The target is a phosphoesterase from Bacteroidota: MQIGILSDTHGFLPEDVYNFFKNCDEIWHAGDIGDIKIITNLNKIANTIAVYGNIDNNSIRLKLPDEIFFERNNLKIYLKHTIGYPNKYQNNALSKLIKYKPDIVVTGHSHILQIIYDKKYKWLFINPGAAGIYGPHNKITLVKLTLENAKIINAKIFEKEKTI

The starting binder is a nanobody, numbered sequentially along its chain: QVQLQESGGGLVQAGGSLRLSCAASGSLSGANRVGWYRQAPGKQRELVAHSFDNGFTDYADSVKGRFTISRDNAKNTVYLQMNSLKPEDTAVYYCNAYRATGDFPTERYWGQGTQVTVSS

This is the structural model for those sequences.
Amino acid sequence: MQIGILSDTHGFLPEDVYNFFKNCDEIWHAGDIGDIKIITNLNKIANTIAVYGNIDNNSIRLKLPDEIFFERNNLKIYLKHTIGYPNKYQNNALSKLIKYKPDIVVTGHSHILQIIYDKKYKWLFINPGAAGIYGPHNKITLVKLTLENAKIINAKIFEKEKTI
Amino acid sequence: QVQLQESGGGLVQAGGSLRLSCAASGSLSGANRVGWYRQAPGKQRELVAHSFDNGFTDYADSVKGRFTISRDNAKNTVYLQMNSLKPEDTAVYYCNAYRATGDFPTERYWGQGTQVTVSS
Repeated sequence: MQIGILSDTHGFLPEDVYNFFKNCDEIWHAGDIGDIKIITNLNKIANTIAVYGNIDNNSIRLKLPDEIFFERNNLKIYLKHTIGYPNKYQNNALSKLIKYKPDIVVTGHSHILQIIYDKKYKWLFINPGAAGIYGPHNKITLVKLTLENAKIINAKIFEKEKTI
Repeated sequence: QVQLQESGGGLVQAGGSLRLSCAASGSLSGANRVGWYRQAPGKQRELVAHSFDNGFTDYADSVKGRFTISRDNAKNTVYLQMNSLKPEDTAVYYCNAYRATGDFPTERYWGQGTQVTVSS
């Protein structure tokens, strides 16, 4: 199964999403959505699982959770907007993660693309970077993850210079 | 589609107890998380407690040690046991569920709320 992963749209959804995610079975949005219409548009491509981030307003927070645990292809997933990063996880997030033992951890917030296997805890850490144009990042990024037979097969990256 | 209906609210004196119930149509076993939120007049809706299908529970700091969330999947019911109630606990209490495995679009399901009033 193919998964589209993005974060930090901040009210802007790049058109590149429609081509890069066109064959995805599901989409995960790690928060800071900015406009609920972004989720509506992503759902036209594939079933979208999303969490809200720190900039999201009350109407978004009423529709979406702040964190979720779920399973796909016998892999355990944890999705939350802000958890820190390898060697610097937030204490409350880390205590849940150690007990849950996910295979994949997906976060956003930093606008920094990171795909790191955390050898200490044995999970794949994914921050897809920022898909939107607001913030200090220089590149718009998207991630496409392939899962098969309870295994992470590959991760493909889309990158484009942020021109404004 | 899941519909949620809260009950068990009412007027209680400070130090008292109430048990809130949230009955679901459909199956709560399909929900990845269920929870209780509350909203006082003029304030935003805030988390009180939630429970995940993996057994984790979380509580707001203001209710830790006083409130307990529980699930009865056989009855499709979520409970909030509220002990040592304070006037600050006065609010409309909402039950909530989220499903990551439902039909598209995926969204949170909310009840209509039940009023809890704690008099001093």

None of these binders has been made or tested, so every structure and binding effect is a prediction.

## Variant 1: Phe52 and Thr101

The binder takes arginine in place of Phe52, which rests against target Glu67 and Phe69, and tyrosine in place of Thr101, which grazes target Arg72. The pair is a large loss for predicted binding. No reliable bound structure emerges. Losing an aromatic ring beside target Phe69 may be costly, but either replacement could be responsible.

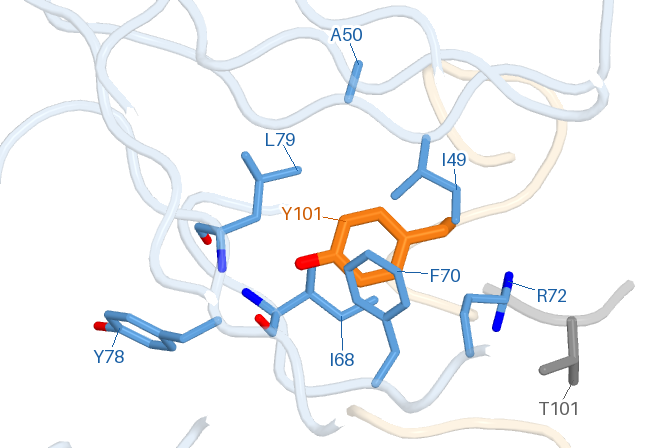
Tyrosine (orange) in place of Thr101 (gray), overlaid on the parent's pose, with target residues including Phe70 and Arg72 in blue. Each close-up shows one of several predicted models, with close polar atoms joined by dashes; the text counts only contacts that most of the models share.

## Variant 2: Tyr98, Thr101 and Phe104

The binder's CDR3 loop gets histidine in place of Tyr98, alanine in place of Thr101 and leucine in place of Phe104. Tyr98 lies against target Pro65 and Ile68, Thr101 skims target Arg72, and Phe104 meets target Asn43. Basically, these replacements push predicted binding sharply downward. The binder's placement becomes uncertain; histidine, smaller and more polar, may cover the nonpolar proline and isoleucine poorly.

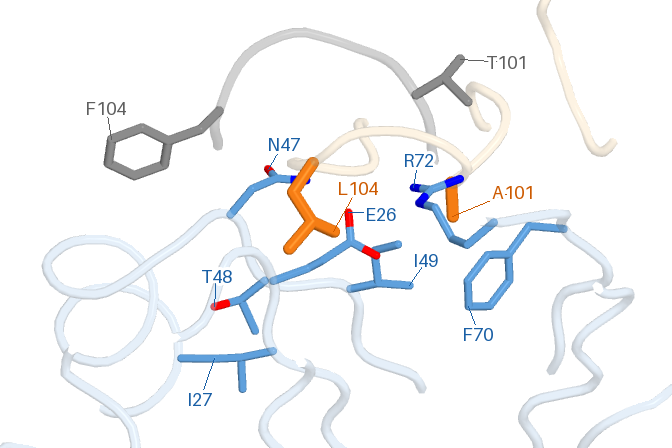
Leucine in place of Phe104 and alanine in place of Thr101, overlaid on the parent's pose, with target Asn47, Phe70 and Arg72.

## Variant 3: Arg33, Phe52 and Thr101

This variant has phenylalanine in place of Arg33, tyrosine in place of Phe52 and glutamate in place of Thr101. Arg33 touches target Pro65, forms a salt bridge with target Asp66 and hydrogen-bonds to the backbone of target Glu67. Phe52 meets target Glu67 and Phe69, and Thr101 brushes target Arg72. The likely effect is that predicted binding gets neither stronger nor weaker, so the parent sequence stays.

Phe33 keeps only the proline contact, Tyr52 lies against target Ile68 and Phe69, and Glu101 forms a salt bridge with target Arg72. Binder Ala100 moves its backbone hydrogen bond from target Arg72 to Asn47. The gains and losses may simply cancel.

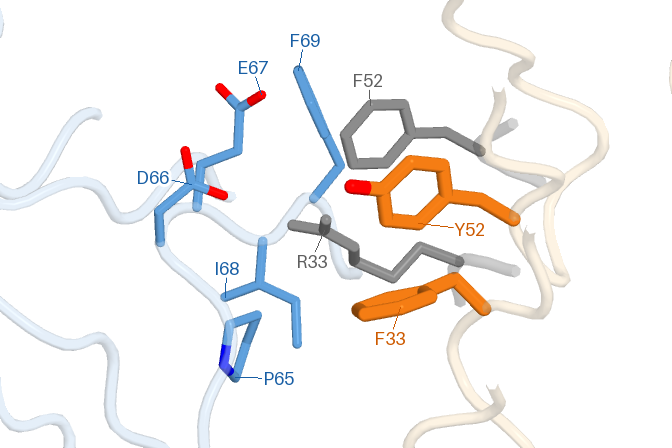
Phenylalanine in place of Arg33 and tyrosine in place of Phe52, with target Pro65 through Phe69.

## Variant 4: Arg33 and Asp58

Tyrosine goes in place of Arg33 and methionine in place of Asp58, the binder's salt-bridge partners for target Asp66 and Lys96 respectively. The combination is a heavy loss for computed binding. No dependable complex results. Neither neutral side chain can form a salt bridge, and giving up both pairings without a substitute may be too much.

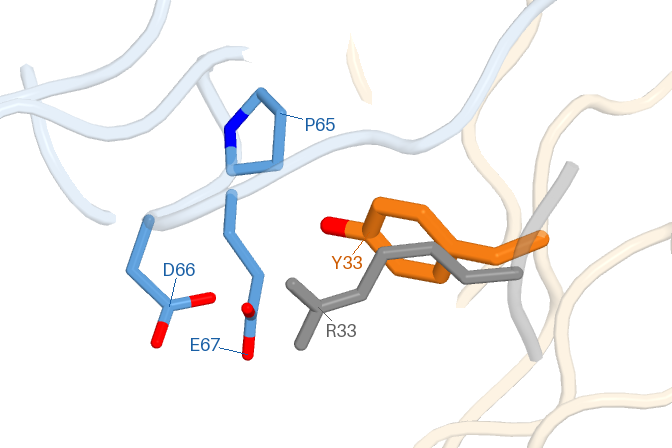
Tyrosine in place of Arg33, with target Pro65, Asp66 and Glu67.

## Variant 5: Asn32, Tyr98 and Arg108

Here the binder has tyrosine in place of Asn32 and leucine in place of both Tyr98 and Arg108. Asn32 hydrogen-bonds to the backbone of target Phe69, Tyr98 covers target Pro65 and Ile68, and Arg108 runs along target Lys63 to Pro65, bonding to the backbone nearby. Basically, the set pushes modelled binding far downward. The new contacts cannot be trusted, but leucine may lack the reach of either residue it replaces.

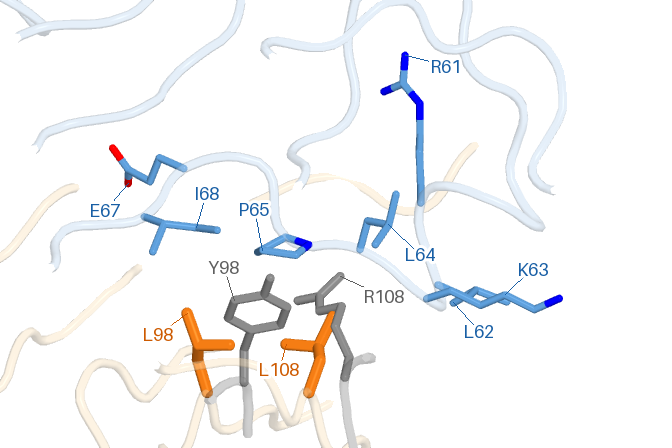
Leucine in place of Arg108 and Tyr98, with target Arg61 through Pro65 and Ile68.

## Variant 6: Arg33, Asn54 and Thr106

The binder takes serine in place of Arg33, threonine in place of Asn54 and glutamine in place of Thr106. Arg33 pairs with target Asp66, Asn54 touches target Tyr100, and Thr106 hydrogen-bonds to the backbone of target Thr48. The likely effect is that predicted binding gets stronger, and this becomes the parent sequence.

Thr54 touches target Phe69 as well as Tyr100, and Gln106 hydrogen-bonds to target Asn47. Ser33 has no lasting contact, and binder Arg108 loses its bond to target Leu64. Threonine's methyl group may suit the aromatic patch, and glutamine's longer reach may also help. The Arg33 salt bridge appears dispensable here.

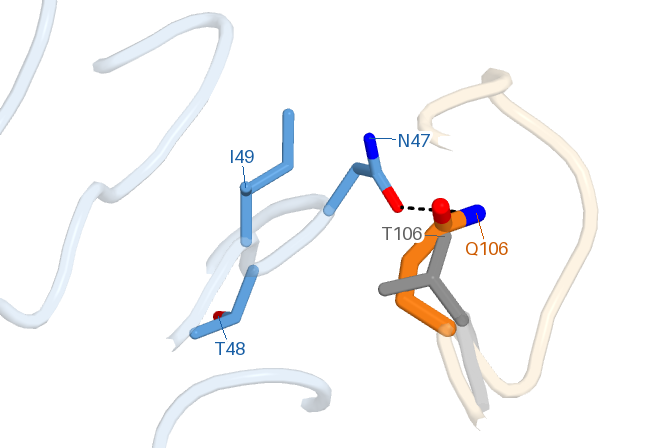
Glutamine in place of Thr106, with target Asn47, Thr48 and Ile49.

## Variant 7: Gly102 and Glu107

Phenylalanine goes in place of Gly102, which just reaches target Asn47, and isoleucine in place of Glu107, which leans on target Lys63. The pair is a large loss for expected binding. No clear binding mode remains. A bulky ring may disturb the loop where glycine allows flexibility, and isoleucine removes a negative charge beside the lysine.

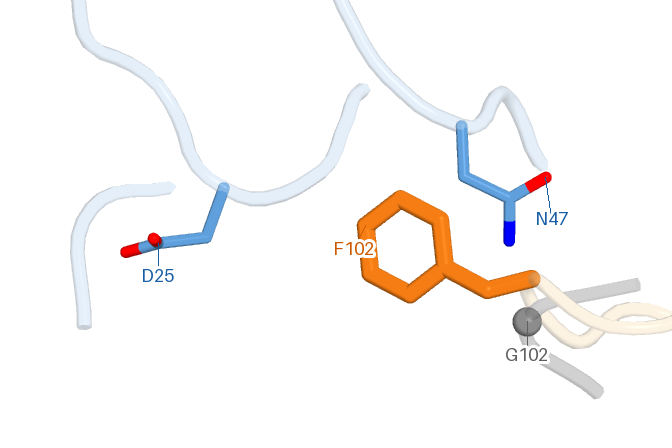
Phenylalanine in place of Gly102, with target Asp25 and Asn47.

## Variant 8: Asp53, Phe56 and Phe104

This variant has tryptophan in place of Asp53, glycine in place of Phe56 and tyrosine in place of Phe104. Asp53 grazes target Phe69, Phe56 nestles among target Phe69, Lys96, Lys99 and Tyr100, and Phe104 now has no stable partner. Basically, the changes push predicted binding downward.

Trp53 finds no steady contact, and Gly56 only brushes target Lys99. Tyr104 gains contacts with target Asn43, Ala46 and Asn47, but these apparently cannot make up for the missing ring at binder position 56.

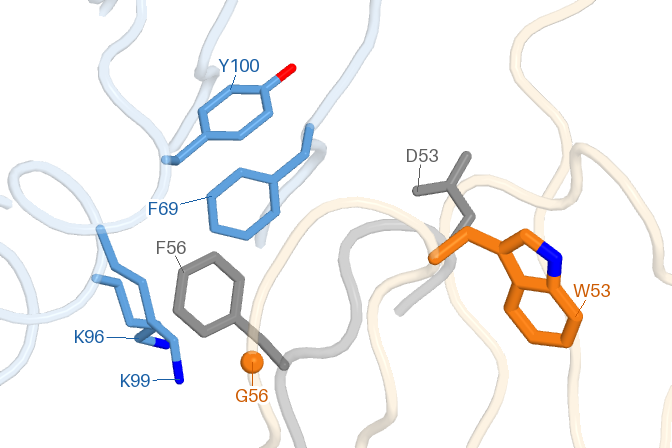
Glycine in place of Phe56 and tryptophan in place of Asp53, with target Phe69, Lys96, Lys99 and Tyr100.

## Variant 9: His50, Asp58 and Tyr98

The binder gets tyrosine in place of His50, serine in place of Asp58 and phenylalanine in place of Tyr98. His50 skims target Asp66, Asp58 pairs with target Lys96, and Tyr98 covers target Pro65 and Ile68. The likely effect is that computed binding gets much weaker. The complex is too uncertain to read, leaving the lost salt bridge, the missing hydroxyl and crowding at position 50 as possible causes.

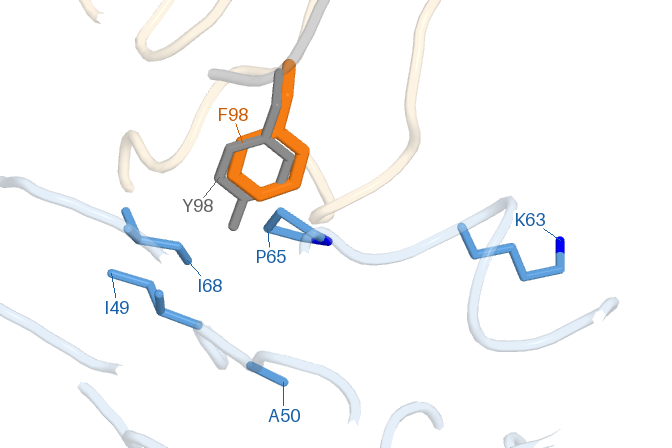
Phenylalanine in place of Tyr98, with target Lys63, Pro65 and Ile68.

## Variant 10: Asp58, Gly102 and Phe104

Glutamate goes in place of Asp58, glutamine in place of Gly102 and tyrosine in place of Phe104. Asp58 pairs with target Lys96 close to the like-charged target Glu67, Gly102 grazes target Asn47, and Phe104 has no regular contact. The trio is a loss for predicted binding.

Glu58 keeps both charged neighbours, Gln102 reaches target Arg72, and Tyr104 skims target Asn47. Binder Gln106 and Arg108 lose their packing against target Asn47 and Pro65 respectively, suggesting that CDR3 sits less snugly.

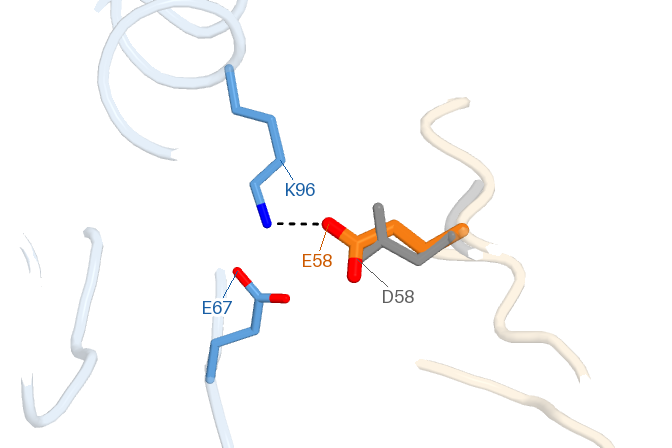
Glutamate in place of Asp58, with target Glu67 and Lys96.

## Variant 11: Phe52, Phe56 and Ala100

The binder has tyrosine in place of Phe52, asparagine in place of Phe56 and tryptophan in place of Ala100. Both phenylalanines press on target Phe69, while Ala100 touches target Ile49 and bonds through its backbone to target Arg72. Basically, the combination pushes expected binding steeply downward. No credible pose is found. Asparagine probably cannot supply Phe56's nonpolar surface, and tryptophan may not fit alanine's space.

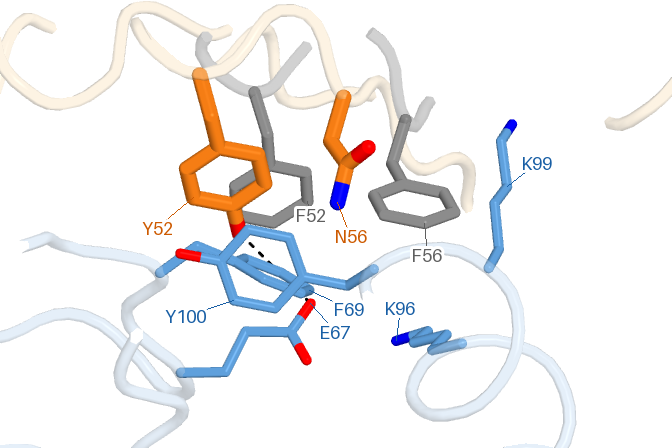
Asparagine in place of Phe56 and tyrosine in place of Phe52, with target Glu67, Phe69, Lys96 and Tyr100.

## Variant 12: Phe52 and Tyr98

Tryptophan goes in place of Phe52, which meets target Glu67 and Phe69, and glycine in place of Tyr98, which meets target Pro65 and Ile68. The likely effect is that modelled binding gets far weaker. The binder has no convincing placement. Glycine would leave the proline and isoleucine uncovered, although the larger ring at position 52 may contribute.

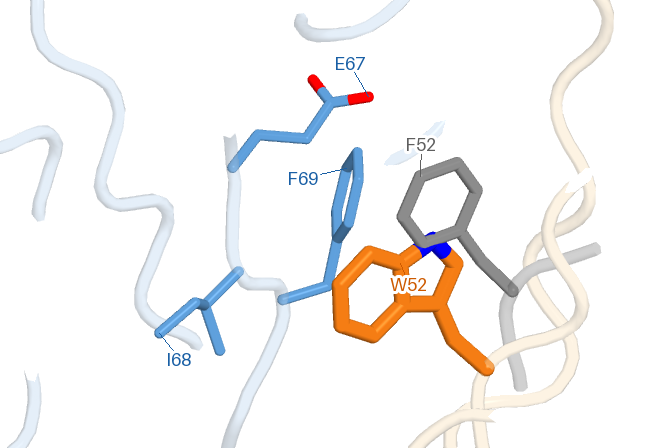
Tryptophan in place of Phe52, with target Glu67, Ile68 and Phe69.

## Variant 13: Asp53, Tyr98 and Arg108

This variant has methionine in place of Asp53, arginine in place of Tyr98 and proline in place of Arg108. Asp53 brushes target Phe69, Tyr98 covers target Pro65 and Ile68, and Arg108 bonds backbone to backbone with target Lys63. The set is a severe loss for predicted binding. There is no reliable structure to inspect, but proline lacks the amide hydrogen that backbone pairing may need, and arginine brings charge to a nonpolar patch.

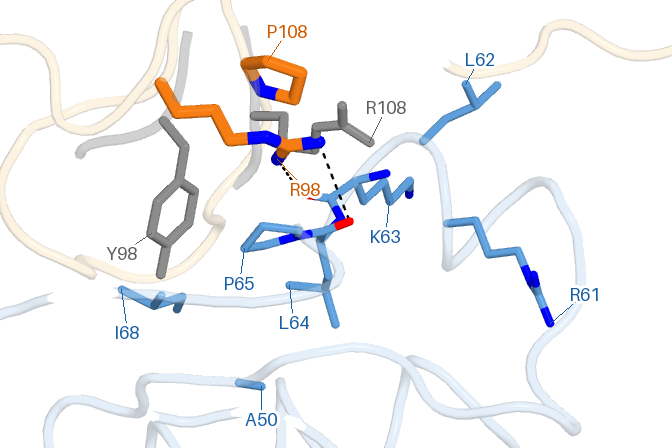
Arginine in place of Tyr98 and proline in place of Arg108, with target Arg61 through Pro65 and Ile68.

## Variant 14: Phe52, Thr54 and Phe104

The binder takes tryptophan in place of Phe52, isoleucine in place of Thr54 and arginine in place of Phe104. Phe52 touches target Glu67 and Phe69, Thr54 touches target Phe69 and Tyr100, and Phe104 lacks a steady partner. Basically, the replacements push computed binding downward.

Trp52 and Ile54 keep those contacts, Trp52 adds target Ile68, and Arg104 grazes target Asn47. However, binder Asn32 loses its hydrogen bond to target Phe69, binder Phe56 leaves target Lys96, and CDR3 rearranges its bonds. The extra bulk may displace neighbours that already fit.

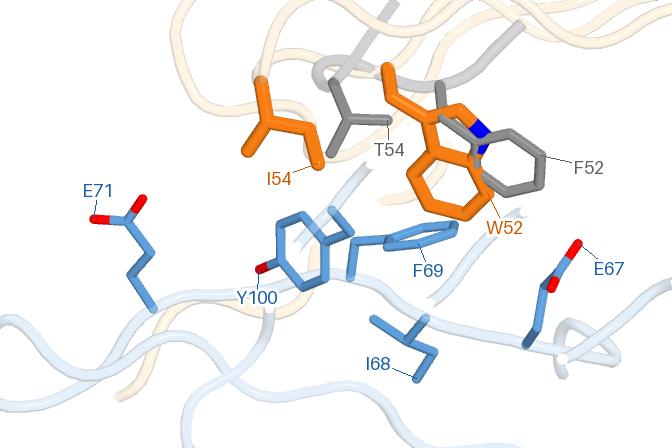
Tryptophan in place of Phe52 and isoleucine in place of Thr54, with target Glu67, Ile68, Phe69 and Tyr100.

## Variant 15: Arg99, Gly102 and Phe104

CDR3 gets aspartate in place of Arg99, proline in place of Gly102 and serine in place of Phe104. Gly102 lightly touches target Asn47, and the other two make no consistent contact. The likely effect is that predicted binding gets stronger, and all three enter the parent sequence.

Pro102 rests on target Arg72, Ser104 skims target Asn47, and Asp99 has no steady partner. Binder Gln106 loses its hydrogen bond to target Asn47, and binder Glu107 its packing against target Lys63. Contacts alone do not explain the gain; proline may stiffen the loop in a useful shape.

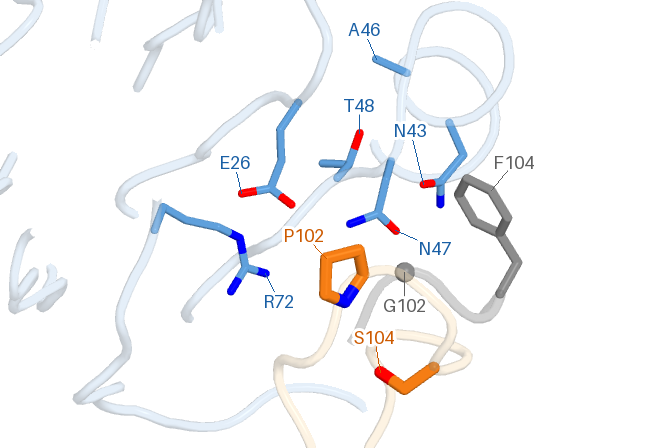
Proline in place of Gly102 and serine in place of Phe104, with target Asn43, Asn47 and Arg72.

## Variant 16: Phe52 and Arg108

Tyrosine goes in place of Phe52, beside target Glu67 and Phe69, and phenylalanine in place of Arg108, which lies along target Lys63 to Pro65 and bonds to the backbones of target Arg61 and Lys63. The pair is a gain for predicted binding and is carried forward.

Tyr52 keeps its packing and adds a hydrogen bond to target Glu67. Phe108 gives up the bond to target Arg61 but retains the backbone pairing and extends its contacts to target Leu62. Binder Gln106 also reaches target Ile49. Both the added hydroxyl and the broader nonpolar contact plausibly help.

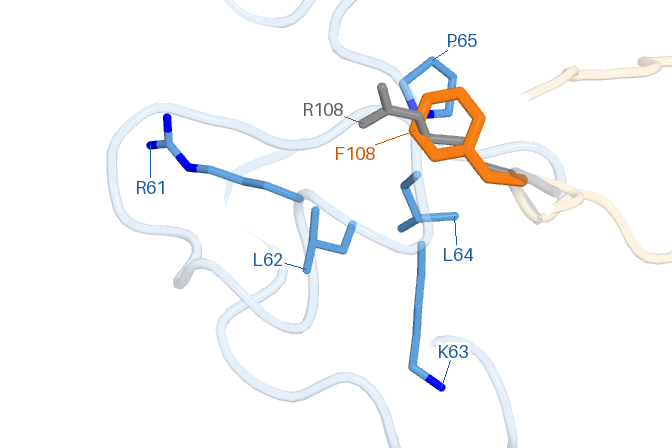
Phenylalanine in place of Arg108, with target Arg61 through Pro65.

## What the predictions favor

The best design combines variants 6, 15 and 16, and is predicted to bind far better than the start, with a confidently modelled interface: QVQLQESGGGLVQAGGSLRLSCAASGSLSGANSVGWYRQAPGKQRELVAHSYDTGFTDYADSVKGRFTISRDNAKNTVYLQMNSLKPEDTAVYYCNAYDATPDSPQEFYWGQGTQVTVSS

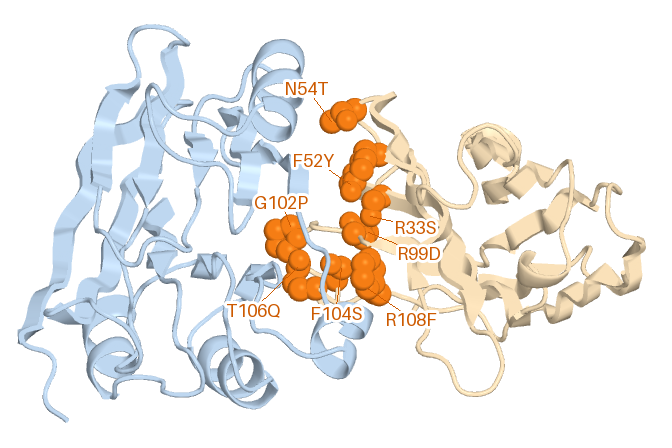
The final complex, with the target pale blue, the binder pale orange and side chains that differ from the start as orange spheres.

The predictions favor aromatic binder residues on two target patches. Tyr98, Phe108 and Trp110 cover target Leu62 through Pro65 and Ile68, while Tyr52 and Phe56, with the small Thr54, gather around target Phe69 and Tyr100. Polar links complete the fit: binder Asp58 pairs with target Lys96, Tyr52 bonds to target Glu67, and Asn32, Phe108 and Trp110 bond to the target's backbone. Compact Ala100 and Pro102 suit the area around target Arg72, and the longer Gln106 spans target Asn47 to Ile49.

The predictions disfavor replacing binder Tyr98 or Asp58, shrinking Phe56, putting arginine or tryptophan at 52 or leucine or proline at 108, and adding large rings at 100 or 102. Each of these appears only alongside other replacements, so the caution is best supported where losses recur, above all at Tyr98.